Researcher: The target is a DUF6968 domain-containing protein from Pseudomonadota: MSTEQDDFQVSLERRLKVQRNPDSIVDIIIQIGYPKWTEPDIEARCPVAIRGDLGRVSDIAGIDPIDAMKNALTFVETYLKQKDSQTKVLWPDGESYF

The starting antibody Fv, numbered sequentially along each chain, is: VH: QVQLQQPGTDLVKPGASVKLSCKASGYIFTAYFFHWVKQRPGQGLEWIGNIFTDLIFSNQNEKFKNKATLTVDKSSSTAYMHLSSLTSEDSAVYYCAIDFDNEVYWGQGTTLTVSS VL: DIVMTQSQKFMSTSVGDRVSVTCKASQNVKNELAWYQQKPGQSPKALIYSASNRQSGVPDRFTGSGSGTDFTLTISDVQSEDLTEYFCEQYYKQPVTFGGGTKLEIK

Predicted starting complex, target first:
Amino acid sequence: MSTEQDDFQVSLERRLKVQRNPDSIVDIIIQIGYPKWTEPDIEARCPVAIRGDLGRVSDIAGIDPIDAMKNALTFVETYLKQKDSQTKVLWPDGESYF
Amino acid sequence: QVQLQQPGTDLVKPGASVKLSCKASGYIFTAYFFHWVKQRPGQGLEWIGNIFTDLIFSNQNEKFKNKATLTVDKSSSTAYMHLSSLTSEDSAVYYCAIDFDNEVYWGQGTTLTVSS
Amino acid sequence: DIVMTQSQKFMSTSVGDRVSVTCKASQNVKNELAWYQQKPGQSPKALIYSASNRQSGVPDRFTGSGSGTDFTLTISDVQSEDLTEYFCEQYYKQPVTFGGGTKLEIK
């Protein structure tokens, strides 16, 4: 089925680079899983990881699977914006992400 | 400079509860994780869980599911860990830590002693 | 849970030596492995993240290597302040787990 180490099945992935200075560029990978109900009609959760950075993050909650995915994306954007204020977040080709 | 301020010691009786605090300062970030880690003498480090400040949610090591409850006050940048039904096994140093941008900052730890 | 094993609890060394501390994960953790130093009575201090990257302010004599399941922290030109305890940590999969520690002692 999945690879030997998959924590969750990845539905969406984005590869980025973080530059602390001209000589320090590292890769990070945003991974979003499949949102699913954890408590029917009450709560859904969406897996998230930021590989090369935070690693495995909490499953992000929402009132349904769509809301959980929306909240997961909002978390990722919020975190990346804060990171960009300290270091530079780049697309793989070196263009500024923000 | 990021600093995490924890009370140095706390002494409690078996069966009681305690609320440990961790205040972050010198930080310009509004959204980050507080982690909590337990260290008993000779036992090494155990991750208790974490809590995110911007979208309130937490993850816990299953081992601590019925022992620890994590909360955060975003306006004061203070994380709290509530420990219930204390026993001698809960006597330990409890650290908080912040993890952002591949830098990890640790508080000085609170030494909790559970003694009759 | 992913078990992190530091097979040697104690290692003897001398100032000026080169010493390597090993850490083995029970599952592949890619490069999401950190190293910490802890002096007696102090909180852990972060040394290495992503297996091989030094955190800001960490001396060049500390280097991390390895990936997957086998990791090494190498200290070249050991200083007297380095004679303390070292822990590895994986953050690839929750719960986050730590190695049992390796204490460096003067021979």
């Amino acid at each position: 089925m999945s690879t030997e180490q998959d924590d969750f099945q990845v539905s969406l992935e984005r590869r980025l680079k973080v530059q602390r200075n001209p000589d320090s560029i590292v890769d990070i990978i945003i991974q979003i899983g499949y949102p699913k109900w954890t408590e029917p009609d009450i709560e859904a959760r969406c897996p998230v990881a930021i590989r090369g950075d935070l690693g495995r993050v909490s499953d992000i909650a929402g009132i349904d699977p769509i809301d959980a995915m929306k909240n997961a994306l909002t978390f990722v954007e919020t975190y990346l914006k804060q990171k960009d204020s300290q270091t530079k977040v780049l697309w793989p080709d070196g263009e500024s992400y923000f | 400079q990021v600093q995490l301020q924890q009370p140095g010691t706390d002494l409690v009786k078996p069966g009681a509860s305690v609320k440990l605090s961790c205040k972050a300062s010198g930080y310009i970030f509004t959204a980050y994780f507080f982690h909590w880690v337990k260290q008993r003498p000779g036992q090494g480090l155990e991750w208790i869980g974490n809590i995110f400040t911007d979208l309130i949610f937490s993850n816990q090591n299953e081992k601590f599911k019925n022992k620890a409850t994590l909360t955060v006050d975003k306006s004061s940048s203070t994380a709290y860990m509530h420990l219930s039904s204390l026993t001698s096994e809960d006597s330990a140093v409890y650290y908080c830590a912040i993890d952002f941008d591949n830098e990890v900052y640790w508080g000085q730890g609170t030494t909790l002693t559970v003694s009759s | 849970d992913i078990v992190m094993t530091q097979s040697q609890k104690f290692m003897s060394t001398s100032v000026g030596d080169r010493v390597s501390v090993t850490c083995k994960a029970s599952q592949n953790v890619k490069n999401e492995l950190a190293w910490y130093q802890q002096k007696p009575g102090q909180s852990p201090k972060a040394l290495i993240y992503s297996a091989s990257n030094r955190q800001s302010g960490v001396p060049d004599r500390f280097t991390g290597s390895g990936s997957g399941t086998d990791f090494t922290l190498t200290i070249s030109d050991v200083q007297s302040e380095d004679l303390t305890e070292y822990f590895c940590e994986q953050y690839y999969k929750q719960p986050v787990t730590f190695g049992g520690g390796t204490k460096l002692e003067i021979k």

Modeller: None of these binders has been made or tested; all structures and binding effects are predictions.

Researcher: Heavy-chain F100 rests against target Y79, Q82 and K83, while light-chain Y92 packs against target R51 and hydrogen-bonds to it and Q5. Does the heavy-chain F100I/light-chain Y92H design bind less well than the start?

Modeller: Yes, it is predicted to bind less well. I100 has no lasting contact, and H92 keeps only its backbone hydrogen bond to target R51. Both smaller side chains probably sacrifice useful packing.

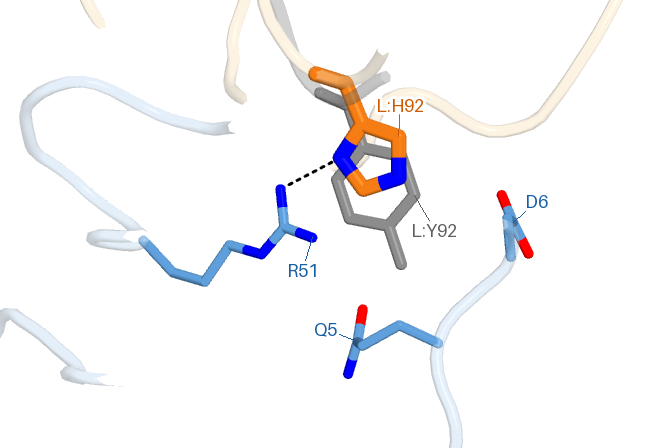
Light-chain Y92H, with the old side chain gray, the new one orange, and target Q5, D6 and R51 blue. Only one of the repeated predictions is pictured each time, with dashes for its possible hydrogen bonds; the description keeps to bonds found in a majority of the models.

Researcher: The heavy-chain A31 backbone hydrogen-bonds to target Q82, and light-chain N28 touches target Q5. Is heavy-chain A31R/light-chain N28Y tolerated without loss of affinity?

Modeller: No, predicted affinity falls sharply. No reliable binding arrangement emerges, so contacts cannot explain why, though either larger residue might crowd the interface.

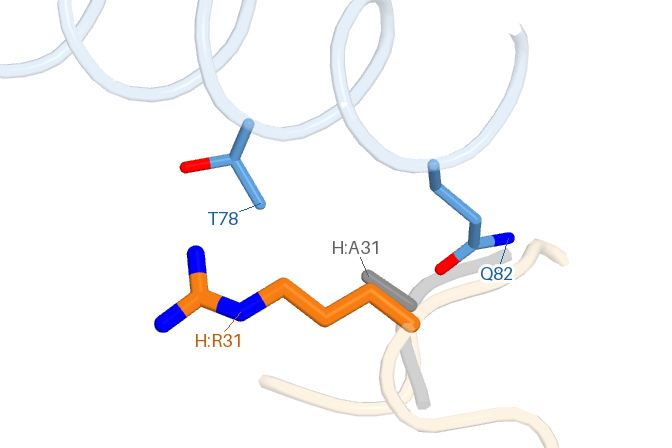
Heavy-chain A31R with target T78 and Q82.

Researcher: With light-chain Y92E alone, replacing the ring against target R51, does the antibody still hold on as well?

Modeller: No, it is predicted to hold on far less well, and its placement is uncertain. Glutamate might seem a natural partner for arginine, but charge apparently cannot replace the ring's packing.

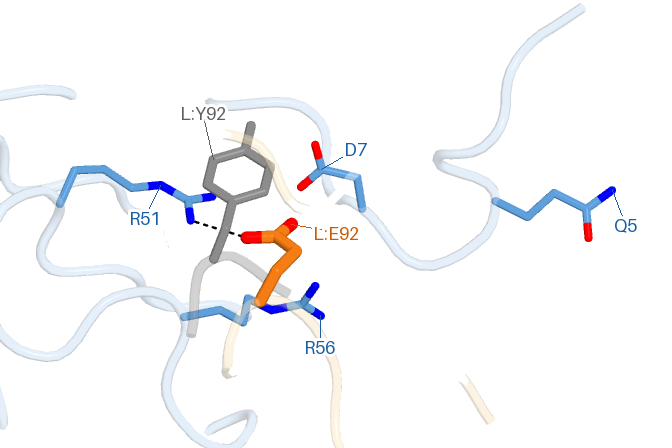
Light-chain Y92E with target Q5, D7, R51 and R56.

Researcher: What happens to binding if we go with heavy-chain A31G, where the backbone bonds to target Q82?

Modeller: Predicted binding is roughly unchanged. G31 only grazes target Y79 and Q82, suggesting that alanine's methyl group and this hydrogen bond are dispensable.

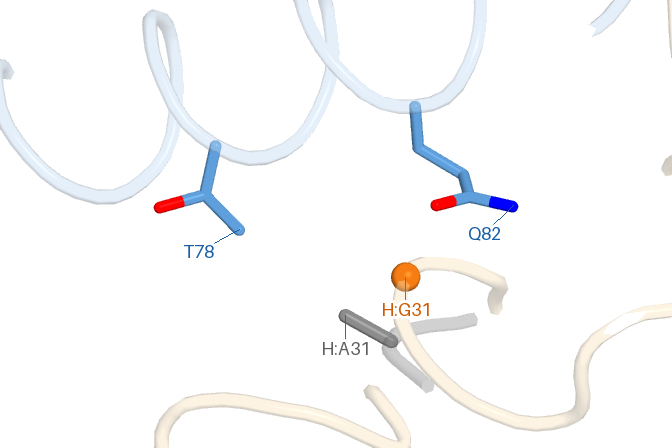
Heavy-chain A31G with target T78 and Q82.

Researcher: Heavy-chain I28 has no stable target contact. Suppose I28T were introduced. What would happen to binding?

Modeller: The prediction is little change at all. Threonine also stays clear of the target, which probably explains the indifference.

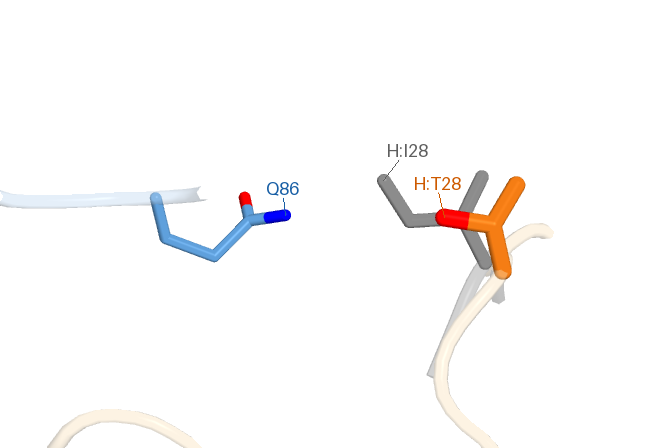
Heavy-chain I28T with target Q86.

Researcher: Heavy-chain D99 just brushes target L54. Does the D99G design bind less well than the running best?

Modeller: No, it is predicted to bind about as well. Glycine makes no persistent contact, so the aspartate seems to contribute little. The start remains the running best.

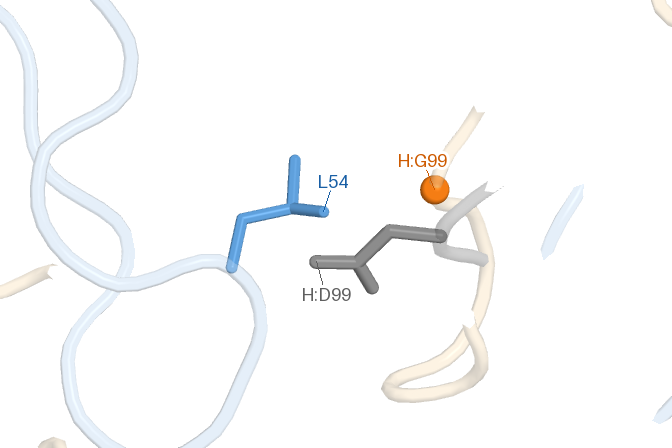
Heavy-chain D99G with target L54.

Researcher: Heavy-chain N102 lightly touches target R20, G52, D53 and K83. Is N102F tolerated without loss of affinity?

Modeller: Yes, and predicted affinity even improves greatly, making this the running best. F102 settles against target V18, R20, V26 and D53. Covering the two valines with a nonpolar ring likely outweighs the loss of the salt bridge between heavy-chain D101 and target R20.

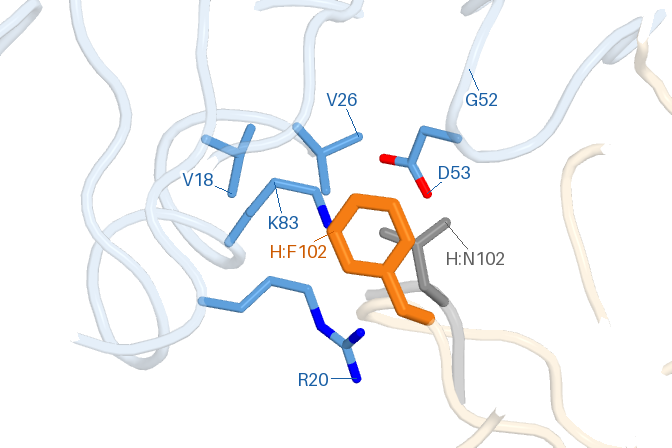
Heavy-chain N102F with target V18, R20, V26 and D53.

Researcher: Heavy-chain F52 contacts target F75, and heavy-chain F102 now covers that valine patch. Does F52W/F102G still hold onto the target as well?

Modeller: No, its predicted hold is weaker. W52 reaches target Y79 as well as F75, but G102 merely skims target D53. Uncovering the patch probably costs more than any gain from tryptophan.

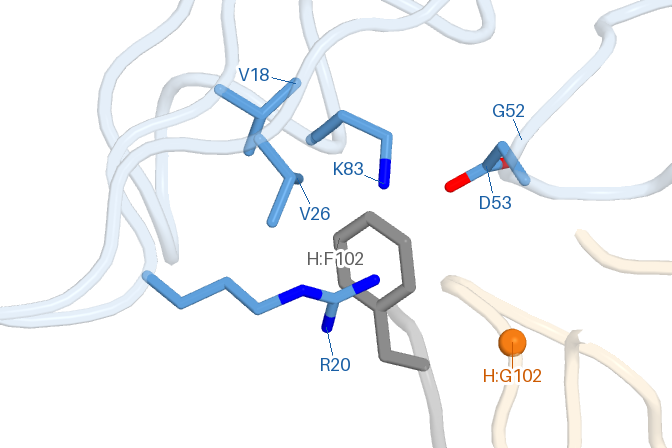
Heavy-chain F102G with target V18, R20, V26 and D53.

Researcher: Heavy-chain I28 still lacks a steady partner. What happens if we add I28T to the running best?

Modeller: Nothing really; computed binding stays about level. T28 scarcely reaches target Q82 and again seems peripheral, so isoleucine stays.

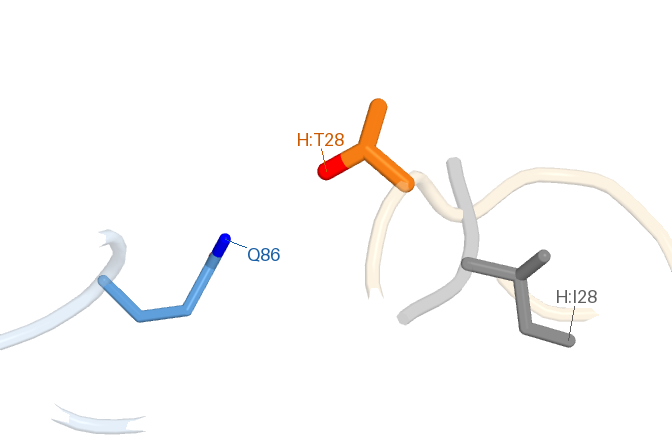
Heavy-chain I28T with target Q86.

Researcher: Suppose heavy-chain F102Y were introduced, adding a hydroxyl to the ring against target V18, R20, V26 and D53. What would happen?

Modeller: Binding would be expected to weaken. Y102 gains a hydrogen bond to the target G52 backbone but loses contact with V18. Accommodating the polar hydroxyl may pull the ring off part of the nonpolar patch.

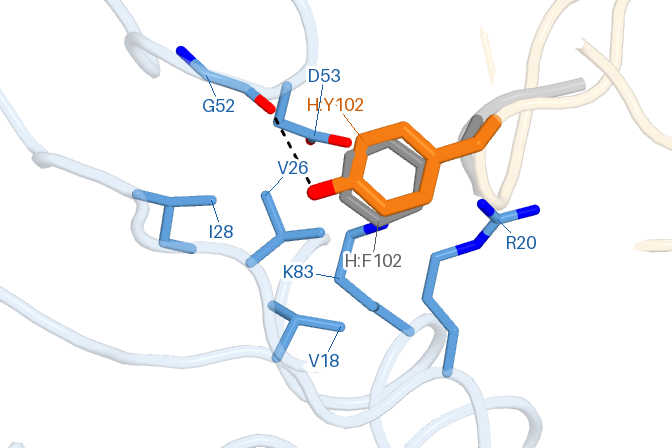
Heavy-chain F102Y with target V18, R20, V26, G52 and D53.

Researcher: Heavy-chain D54 lies against target T78, and light-chain S50 grazes target G52. Does heavy-chain D54L/light-chain S50E bind less well than the running best?

Modeller: Yes, far less well in the prediction. L54 still meets target T78, while E50 presses against target G52, whose backbone loses its hydrogen bond to light-chain E32. Extra negative charge near target D53 may be unfavorable, though either substitution could be responsible.

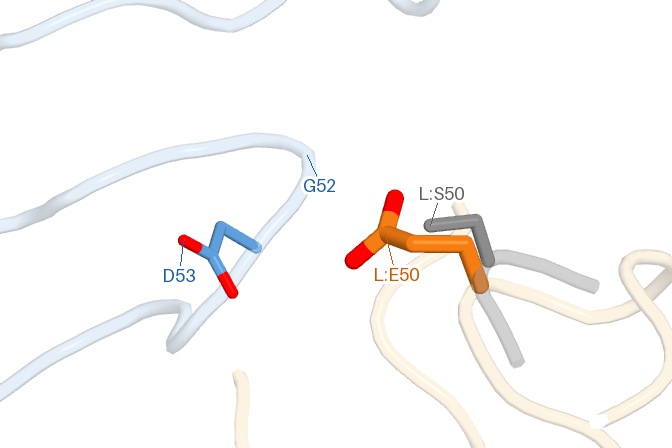
Light-chain S50E with target G52 and D53.

Researcher: Heavy-chain F29 rests on target Q82 and Q86, and heavy-chain F102 on the valine patch. Is F29E/F102M tolerated without loss of affinity?

Modeller: No, a large loss is predicted. E29 only brushes target S85 and Q86, and M102 keeps target R20, V26 and D53 but misses V18. Both sites probably pack better with a phenyl ring.

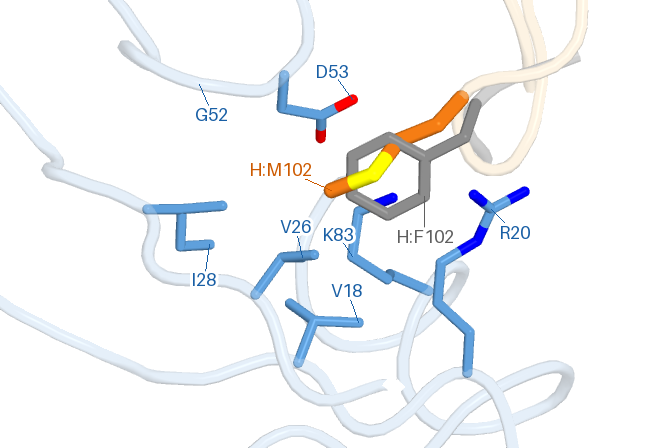
Heavy-chain F102M with target V18, R20, V26 and D53.

Researcher: Heavy-chain F29 has those same contacts, and light-chain Y92 now lies against target D7 and R51. Does heavy-chain F29S/light-chain Y92N still hold on as well?

Modeller: No, it is modelled as holding on less well. S29 retains only target Q82, and N92 only its backbone bond to target R51. Lost aromatic packing is again plausible, without saying which site matters more.

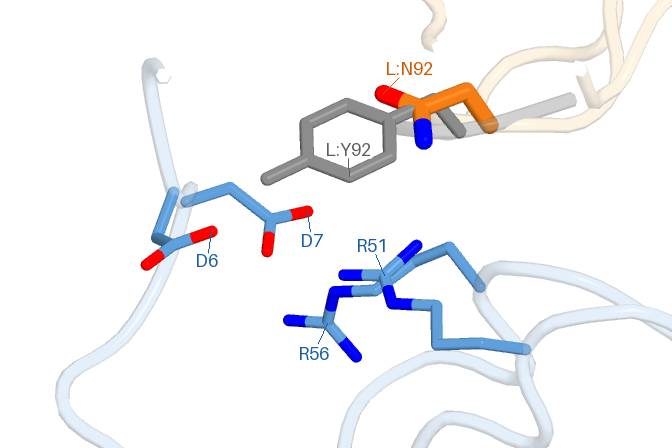
Light-chain Y92N with target D6, D7, R51 and R56.

Researcher: Heavy-chain F52 touches target F75. Light-chain Q94 contacts target R56 and S58 and hydrogen-bonds to the V57 backbone. What happens with heavy-chain F52Y/light-chain Q94L?

Modeller: Predicted binding improves, and both substitutions join the running best. Y52 keeps target F75, and L94 keeps target R56 and S58 without the hydrogen bond. Leucine may be easier to bury than glutamine, but the contacts neither clearly explain the gain nor assign it to one substitution.

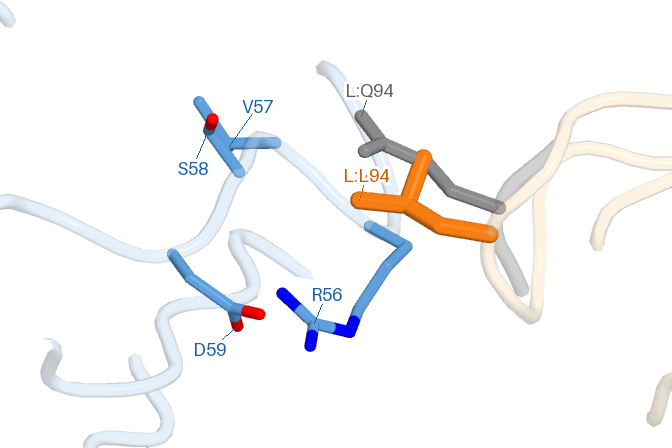
Light-chain Q94L with target R56, V57, S58 and D59.

Researcher: Heavy-chain F29 now leans on target Q82 alone. Suppose F29N were introduced. What would happen?

Modeller: Binding would be expected to weaken. N29 finds no stable partner, and the heavy-chain T30 backbone loses its bond to target Q82. The ring may help position this loop.

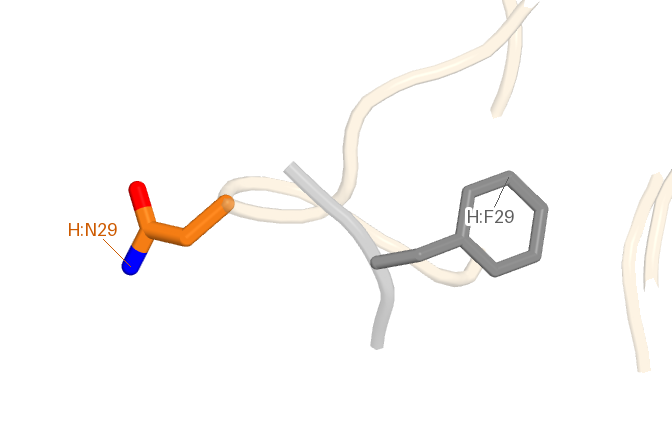
Heavy-chain F29N, with the old binder laid onto the new pose and no target residue close enough to draw.

Researcher: Heavy-chain F57 sits against target I60 and A61. Does F57I still hold on as well as before?

Modeller: No, a weaker hold is predicted. I57 keeps target I60 but trades A61 for F75, and heavy-chain N59 loses its hydrogen bond to target R45. Shape seems to matter here, beyond being nonpolar.

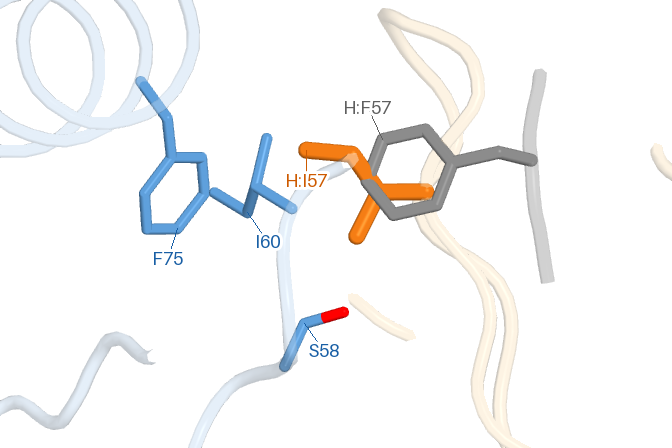
Heavy-chain F57I with target S58, I60 and F75, the old binder laid onto the new pose.

Researcher: Which design is best overall?

Modeller: Heavy-chain F52Y/N102F with light-chain Q94L, predicted to bind far better than the start, with a confidently modelled interface: VH: QVQLQQPGTDLVKPGASVKLSCKASGYIFTAYFFHWVKQRPGQGLEWIGNIYTDLIFSNQNEKFKNKATLTVDKSSSTAYMHLSSLTSEDSAVYYCAIDFDFEVYWGQGTTLTVSS VL: DIVMTQSQKFMSTSVGDRVSVTCKASQNVKNELAWYQQKPGQSPKALIYSASNRQSGVPDRFTGSGSGTDFTLTISDVQSEDLTEYFCEQYYKLPVTFGGGTKLEIK

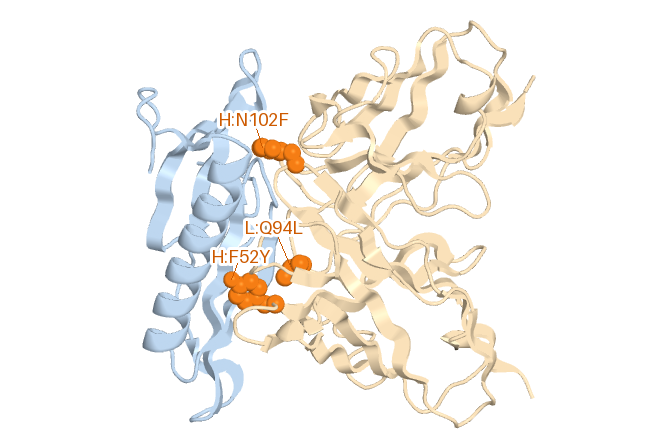
The final complex, with the target pale blue, the binder pale orange and side chains that differ from the start as orange spheres.

Researcher: What does this target want from a binder?

Modeller: The predictions most clearly favor phenylalanine at heavy-chain 102, covering target V18 and V26. They also favor keeping aromatic rings at light-chain 92 against target R51, heavy-chain 29 against target Q82, and heavy-chain 57 against target I60 and A61. Heavy-chain F100 against target Y79 probably belongs with them, although it is never changed alone. Heavy-chain Y52 and light-chain L94 are favored as a pair. Salt bridges from light-chain E32 to target R51 and heavy-chain D101 to target K83 accompany this packing, but no substitution tests them directly.

Heavy-chain 28 tolerates threonine, and heavy-chain 31 and 99 tolerate glycine, without predicted gain. The predictions disfavor replacing the contacting rings with smaller or charged side chains, or even adding a hydroxyl at heavy-chain 102. They also weigh against heavy-chain A31R/light-chain N28Y, which adds bulk, and heavy-chain D54L/light-chain S50E, which brings an acid near target D53.